Student: The target is a ClpX-type ZB domain-containing protein from Aurantimonadaceae.

Target sequence: MSDNPDWRVHLGRHWAEQFQGSPFSFAVGDGWADLLRTVFRRVDAVLDDDERGFFAWSDIKEKFGAVRMTHNGSDHVDAIVDWAEEASKRICDRCGREGRMHTDGGWCRVRCDVCVGL

Starting minibinder sequence: SEKKILYNKIWDLVARSREVRRIVREYLKVFYRYLSAEELEEIYERVKGMSYDERLAYLERVAEEVRRRHAQ

Predicted complex (target, then binder):
Amino acid sequence: MSDNPDWRVHLGRHWAEQFQGSPFSFAVGDGWADLLRTVFRRVDAVLDDDERGFFAWSDIKEKFGAVRMTHNGSDHVDAIVDWAEEASKRICDRCGREGRMHTDGGWCRVRCDVCVGL
Amino acid sequence: SEKKILYNKIWDLVARSREVRRIVREYLKVFYRYLSAEELEEIYERVKGMSYDERLAYLERVAEEVRRRHAQ
Repeated sequence: MSDNPDWRVHLGRHWAEQFQGSPFSFAVGDGWADLLRTVFRRVDAVLDDDERGFFAWSDIKEKFGAVRMTHNGSDHVDAIVDWAEEASKRICDRCGREGRMHTDGGWCRVRCDVCVGL
Repeated sequence: SEKKILYNKIWDLVARSREVRRIVREYLKVFYRYLSAEELEEIYERVKGMSYDERLAYLERVAEEVRRRHAQ
């Protein structure tokens, strides 16, 4: 979990070249901050010089308990996003510790045993 | 930048399936590499008035022409 309560601002600023220049909404829980940081770092490592100029995320949100990230990137970025979606299913969206999928009240979320009991 | 914005406007009109995204990305990389923002804007204005299938055919034709102009 990020030590900075403003982790959304930090990630958006640090990885600004991966966004279209408008403020970007990270519609996910705080527990996935480190997951997103890993995704942005891995994506940065696979972008070539041409792609770096035009790459952008279009949406980053939670859907059915997992992270969903859409973008204009290559199959290499698709692979990173596919990995992140699967990884998010085992990361508590509140605290970032190991968690599992829960379905309560007709909606999905990934929580550790501590966060689900609260 | 203006080119990145125009790139994404064209992208949003055509990039629907993973297969189409792969094809269109190769066309748009050629445009981004070789065309000016003004030329990208002209492409955008042309394709936004087309049907989906017409957009794909037009982008392919323009990409082939751009590649040919810049080949030895």

Tutor: Every structure and binding outcome here is computed rather than measured.

Student: What do the binder mutations K29Q and R33K do?

Tutor: The variant is less likely to bind, by the model. In the parent's second helix, Lys29 and Arg33 form salt bridges with the target's Asp48 and Asp50, respectively. Glutamine removes one charge and lysine shortens the other's reach. Either may matter, but no reliable placement emerges.

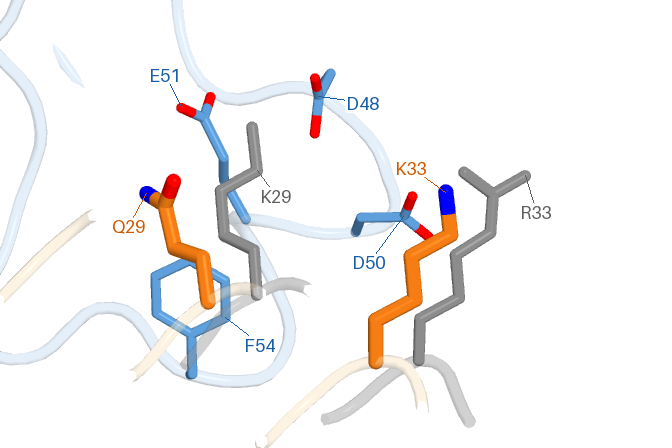
K29Q and R33K near target Asp48, Asp50 and Phe54, with old side chains gray, new ones orange and target residues blue. Each close-up shows one of several predicted models, with close polar atoms joined by dashes; the description keeps to bonds found in a majority of the models.

Student: And Y7L with R25E?

Tutor: The calculation strongly disfavors them, leaving the binding mode uncertain. Tyr7, in the first helix, rests against target Phe54, while Arg25 hydrogen-bonds to the backbone of target Asn72 and Gly73. Leucine gives up a ring, and glutamate brings negative charge toward an already acidic surface.

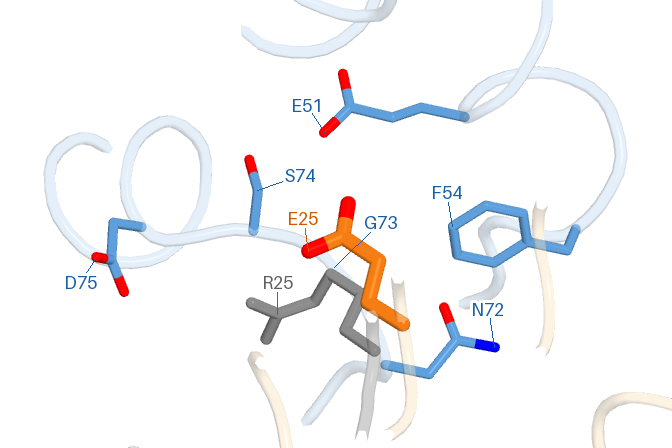
R25E near target Glu51, Asn72, Gly73 and Asp75.

Student: What about N8S and R25H?

Tutor: This variant is more likely to bind, by the model, and becomes the parent. Ser8 keeps asparagine's hydrogen bonds to target Gln20 and Asn72. His25 trades arginine's backbone bonds for a hydrogen bond to target Glu51, and nestles against Phe54, which may suit a compact ring. Binder Trp11 also gains a backbone bond with target His71.

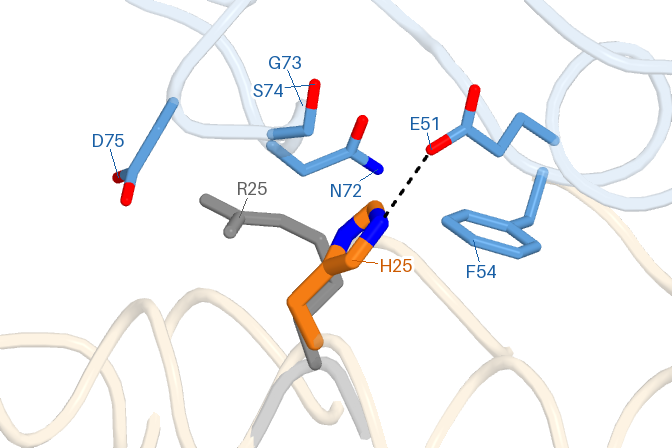
R25H near target Glu51, Phe54, Gly73 and Ser74.

Student: How do K4T and K29W fare?

Tutor: They are heavily disfavored by the calculation, with no dependable pose. The parent's Lys4, in the first helix, hydrogen-bonds to the backbone of target Glu17 and Phe55, probably beyond threonine's reach. Tryptophan at 29 cannot replace the salt bridge to target Asp48.

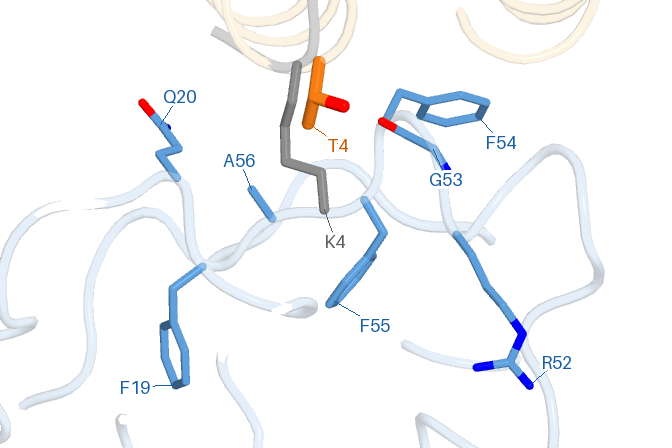
K4T, with the variant laid onto the parent's pose, near target Gln20, Phe54 and Phe55.

Student: What happens with K4S and S8K?

Tutor: By the model, binding becomes much less likely. Serine lacks the reach of Lys4, and a long, charged lysine at 8 may fit poorly where serine bonds to target Gln20 and Asn72. Without a trustworthy pose, both explanations are tentative.

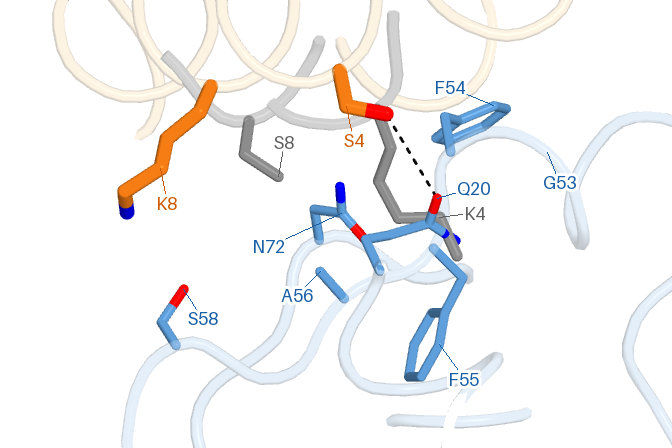
K4S and S8K near target Gln20, Phe54 and Asn72.

Student: And K4I with R22K?

Tutor: The calculation disfavors the pair and settles on no clear arrangement. Isoleucine's side chain cannot make Lys4's hydrogen bonds. Arg22 only grazes target Asp75 in this parent, and lysine preserves its charge, so position 4 is the likelier cause, though unproven.

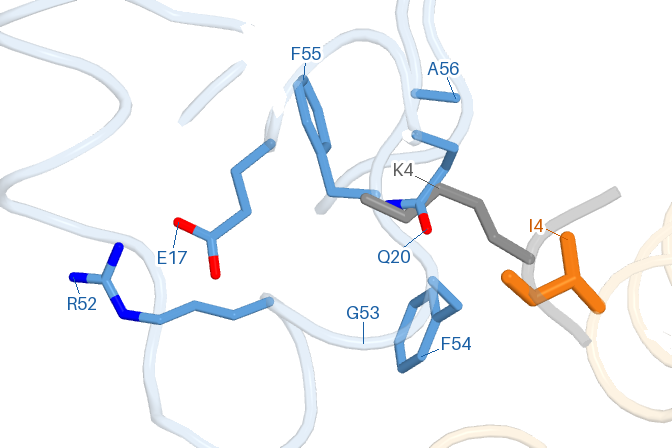
K4I near target Glu17, Phe54 and Phe55.

Student: What about R21D and L28I?

Tutor: That variant is far less likely to bind, by the model, and cannot be placed reliably. Arg21, in the second helix, pairs with target Asp78, so aspartate would plausibly turn attraction into repulsion. Leu28 has no lasting target contact, although isoleucine could affect the helix itself.

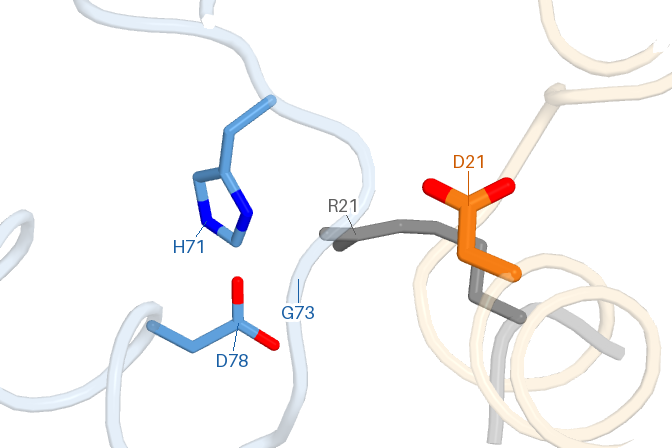
R21D near target His71, Gly73 and Asp78.

Student: How about K29R with R33W?

Tutor: These are disfavored by the calculation, and the pose is uncertain. Arginine keeps the charge that Lys29 offers target Asp48, but changes its shape. Tryptophan puts uncharged bulk where Arg33 brushes target Asp50. Their effects cannot be separated.

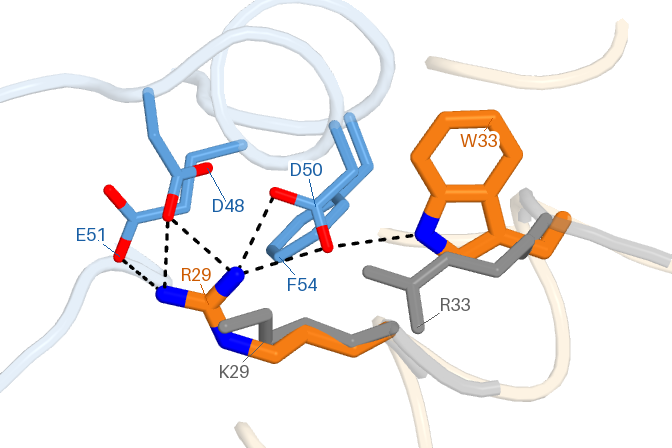
K29R and R33W near target Asp48, Asp50 and Glu51.

Student: And K4M with R21T?

Tutor: Binding is much less likely, by the model, with no convincing placement. Methionine approximates Lys4's length but lacks the amino group that bonds to the target backbone. Threonine forfeits Arg21's salt bridge to target Asp78.

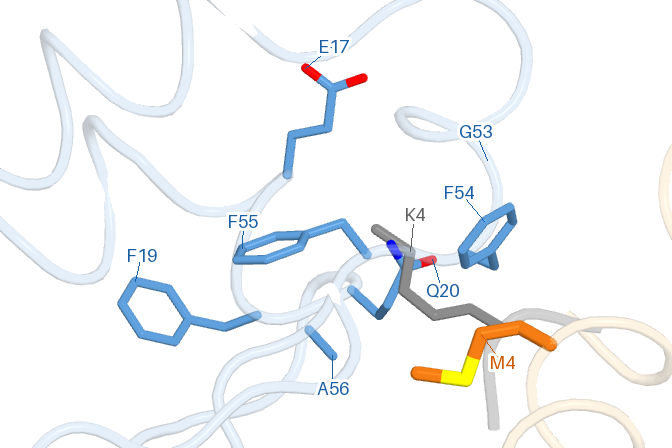
K4M near target Glu17, Phe54 and Phe55.

Student: What do S8H and Y32R do?

Tutor: The calculation disfavors them. His8 still bonds to target Asn72 and adds a bond to Phe54's backbone. Arg32 gains a salt bridge with target Asp50, but gives up the ring that lay against Gly53 and Phe54. Binder Lys4 and Trp11 also lose their former backbone bonds, so the new contacts apparently fail to compensate.

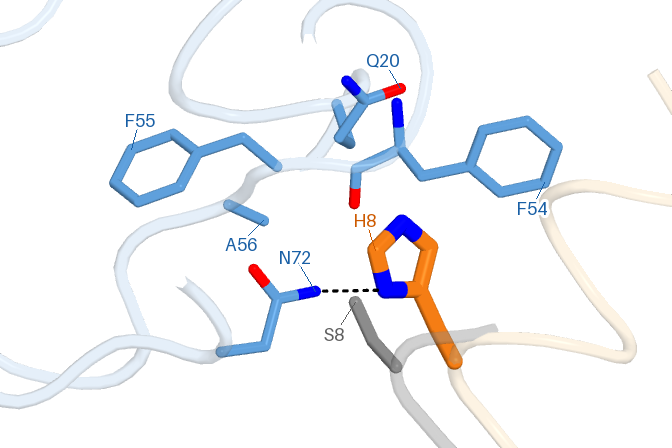
S8H near target Gln20, Phe54 and Asn72.

Student: What about K4A and Y32F?

Tutor: They are favored by the calculation and carried forward. Ala4 gives up lysine's backbone bonds and sits against target Gln20 and Phe54, so those bonds are evidently dispensable here, which tempers the earlier explanations. Phe32 keeps tyrosine's contact with target Gly53 and Phe54, suggesting the ring matters more than the hydroxyl. Neither mutation can be credited alone.

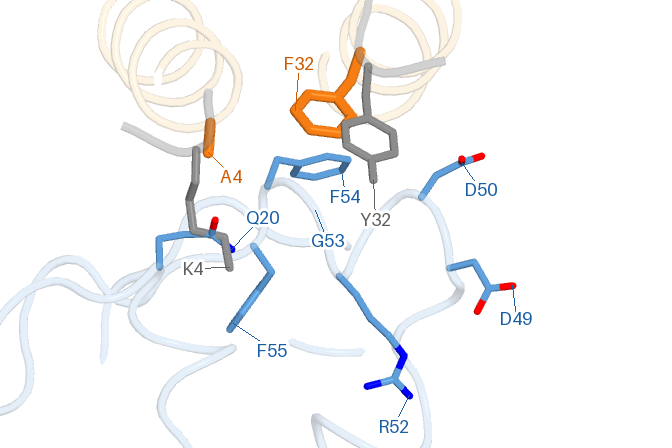
K4A and Y32F near target Gln20, Gly53 and Phe54.

Student: And R18Q with F32L?

Tutor: The model makes this variant far less likely to bind and gives it no firm pose. In the parent's second helix, Arg18 forms salt bridges with target Asp78 and Asp82, which neutral glutamine cannot. Leucine stays hydrophobic but lacks the flat face that Phe32 presents to target Gly53 and Phe54.

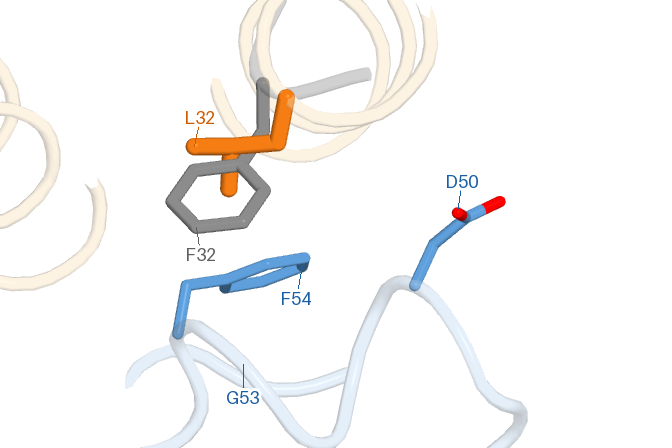
F32L near target Asp50, Gly53 and Phe54.

Student: How do A4G and R18K compare?

Tutor: They are disfavored by the calculation. Without alanine's methyl group, Gly4 only skims target Gly53 and Phe54. Lys18 keeps the salt bridge to target Asp82 but loses Asp78, suggesting that arginine's broad charged tip spans these aspartates better.

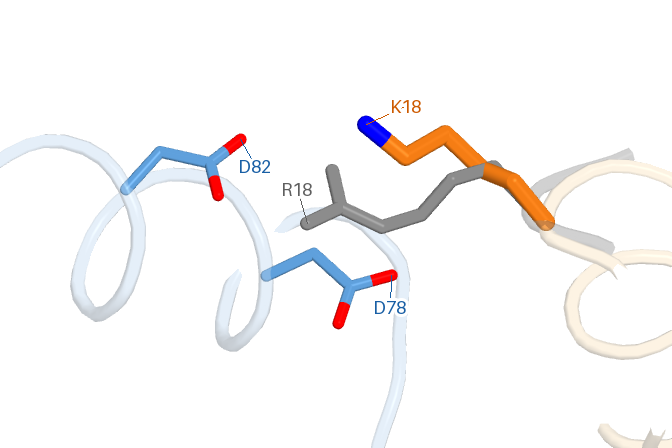
R18K near target Asp78 and Asp82.

Student: What happens with A4R and K29A?

Tutor: By the model, binding is much less likely, and the arrangement is unresolved. Arginine may crowd Ala4's spot beside target Gln20 and Phe54, although lysine fits there in earlier parents. Ala29 sacrifices the salt bridge to target Asp48 and probably contact with Asp50, Glu51 and Phe54.

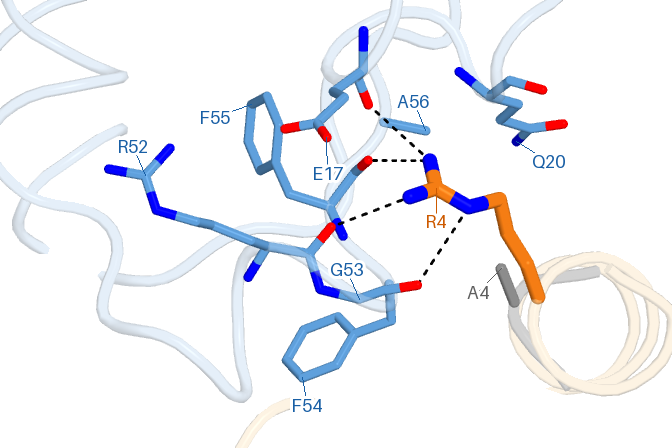
A4R near target Gln20, Gly53 and Phe54.

Student: And Y7F with I23K?

Tutor: The calculation favors this variant, making it the parent. Phe7 touches target Phe54 and Asn72 just as tyrosine does, so the hydroxyl seems unnecessary. Neither isoleucine nor lysine at 23 steadily contacts the target. The contacts leave the gain unexplained.

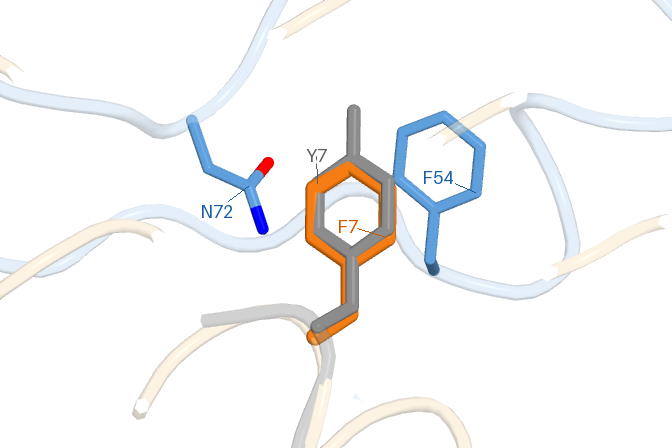
Y7F near target Phe54 and Asn72.

Student: What about S8N and E26G?

Tutor: The variant is more likely to bind, by the model, so both mutations stay. Position 8 returns to asparagine, keeping its hydrogen bond to target Asn72. Position 26 has no steady target contact either way, but binder Lys29 gains a salt bridge with target Glu51, while Trp11 leaves target His71. Removing the nearby glutamate may free Lys29 or ease repulsion from the target.

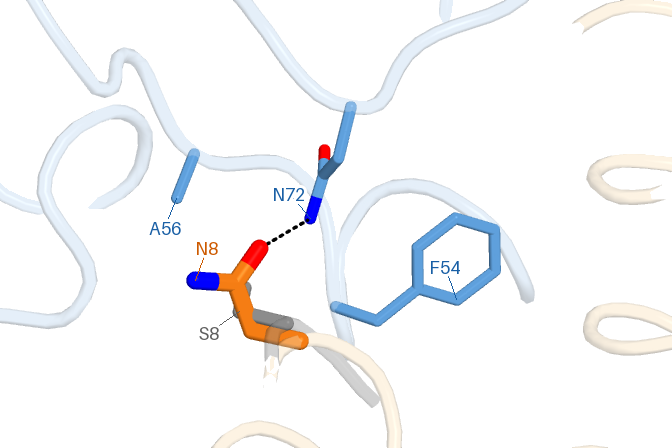
S8N near target Phe54, Ala56 and Asn72.

Student: How do F7I and R18L fare?

Tutor: They are disfavored by the calculation. Ile7 keeps contact with target Phe54 but loses Asn72. Leu18 merely grazes target Asp78, giving up arginine's salt bridges. Despite some new contacts elsewhere, binder Asn8 also loses its bond to target Asn72, and Lys29 its bridge to Glu51.

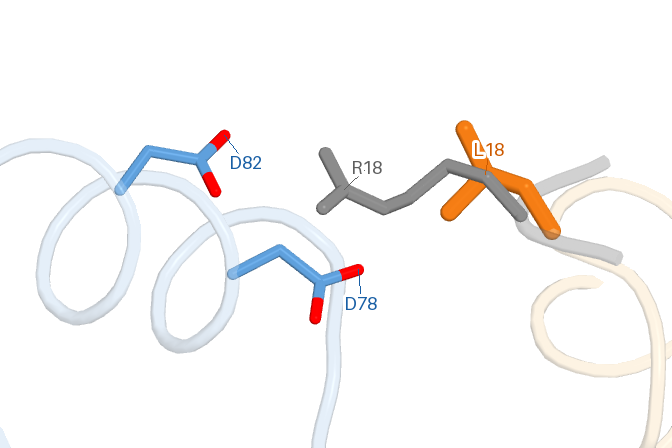
R18L near target Asp78 and Asp82.

Student: And S1A with K29R?

Tutor: Binding becomes less likely, by the model. Ser1, at the binder's tip, hardly meets the target, and alanine makes no steady contact. Arg29 adds target Asp50 to lysine's salt-bridge partners, Asp48 and Glu51. However, binder Asn8 loses its bond to target Asn72, and Arg22 its bridge to Asp75, so arginine may shift the wider fit.

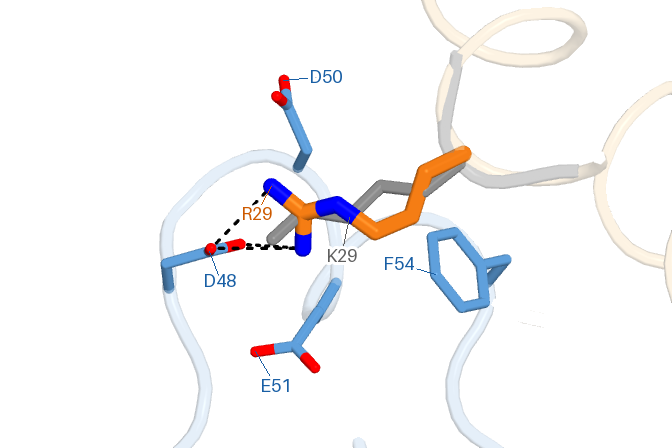
K29R near target Asp48, Asp50, Glu51 and Phe54.

Student: What about N8L with K29R?

Tutor: The calculation strongly disfavors that combination. Leu8 touches target Asn72, but its side chain cannot hydrogen-bond. Arg29 retains the bridges to target Asp48 and Glu51 while losing lysine's close fit against Asp50, Glu51 and Phe54. The drop is larger than with S1A and K29R, suggesting an added cost from leucine.

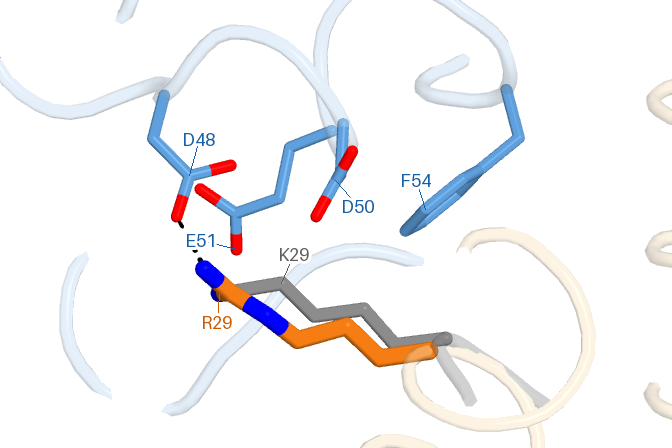
K29R beside target Asp48, Asp50, Glu51 and Phe54.

Student: Which design comes out best overall?

Tutor: The parent carrying K4A, Y7F, I23K, R25H, E26G and Y32F, with Asn8 restored. By the model, it is far more likely to bind than the starting design, and its interface is confidently predicted.

Final sequence: SEKAILFNKIWDLVARSREVRRKVHGYLKVFFRYLSAEELEEIYERVKGMSYDERLAYLERVAEEVRRRHAQ

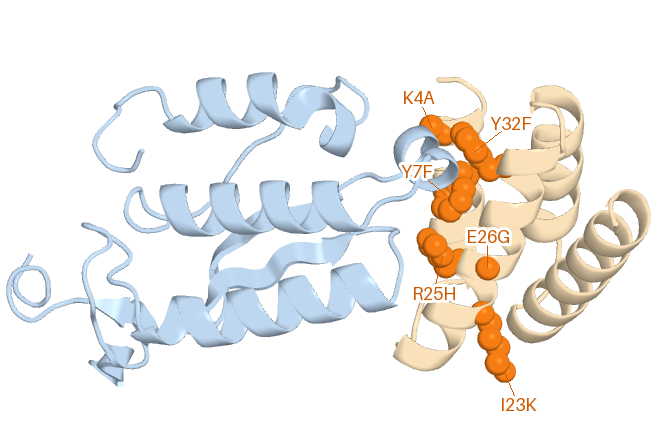
The whole final complex, with the target pale blue, the binder pale orange and side chains that differ from the start as orange spheres.

Student: So what does this target want from a binder?

Tutor: The predictions favor surrounding target Phe54 with a small Ala4, aromatic Phe7 and Phe32, and a compact His25. Beside target Asn72, they favor Trp11 and a small hydrogen-bonding residue at 8, asparagine or serine.

They also favor positive charges along the second helix, facing the target's acids: Arg18 for Asp78 and Asp82, Arg21 for Asp78, Arg22 for Asp75, Lys29 for Asp48 and Glu51, and Arg33 for Asp50.

They weigh against acids at 21 or 25, nonaromatic residues at 7 or 32, and lysine, histidine or leucine at 8. Even swaps that keep the charge, such as R18K and K29R, appear only in disfavored variants. Because the mutations come in pairs, each single-position preference remains an inference.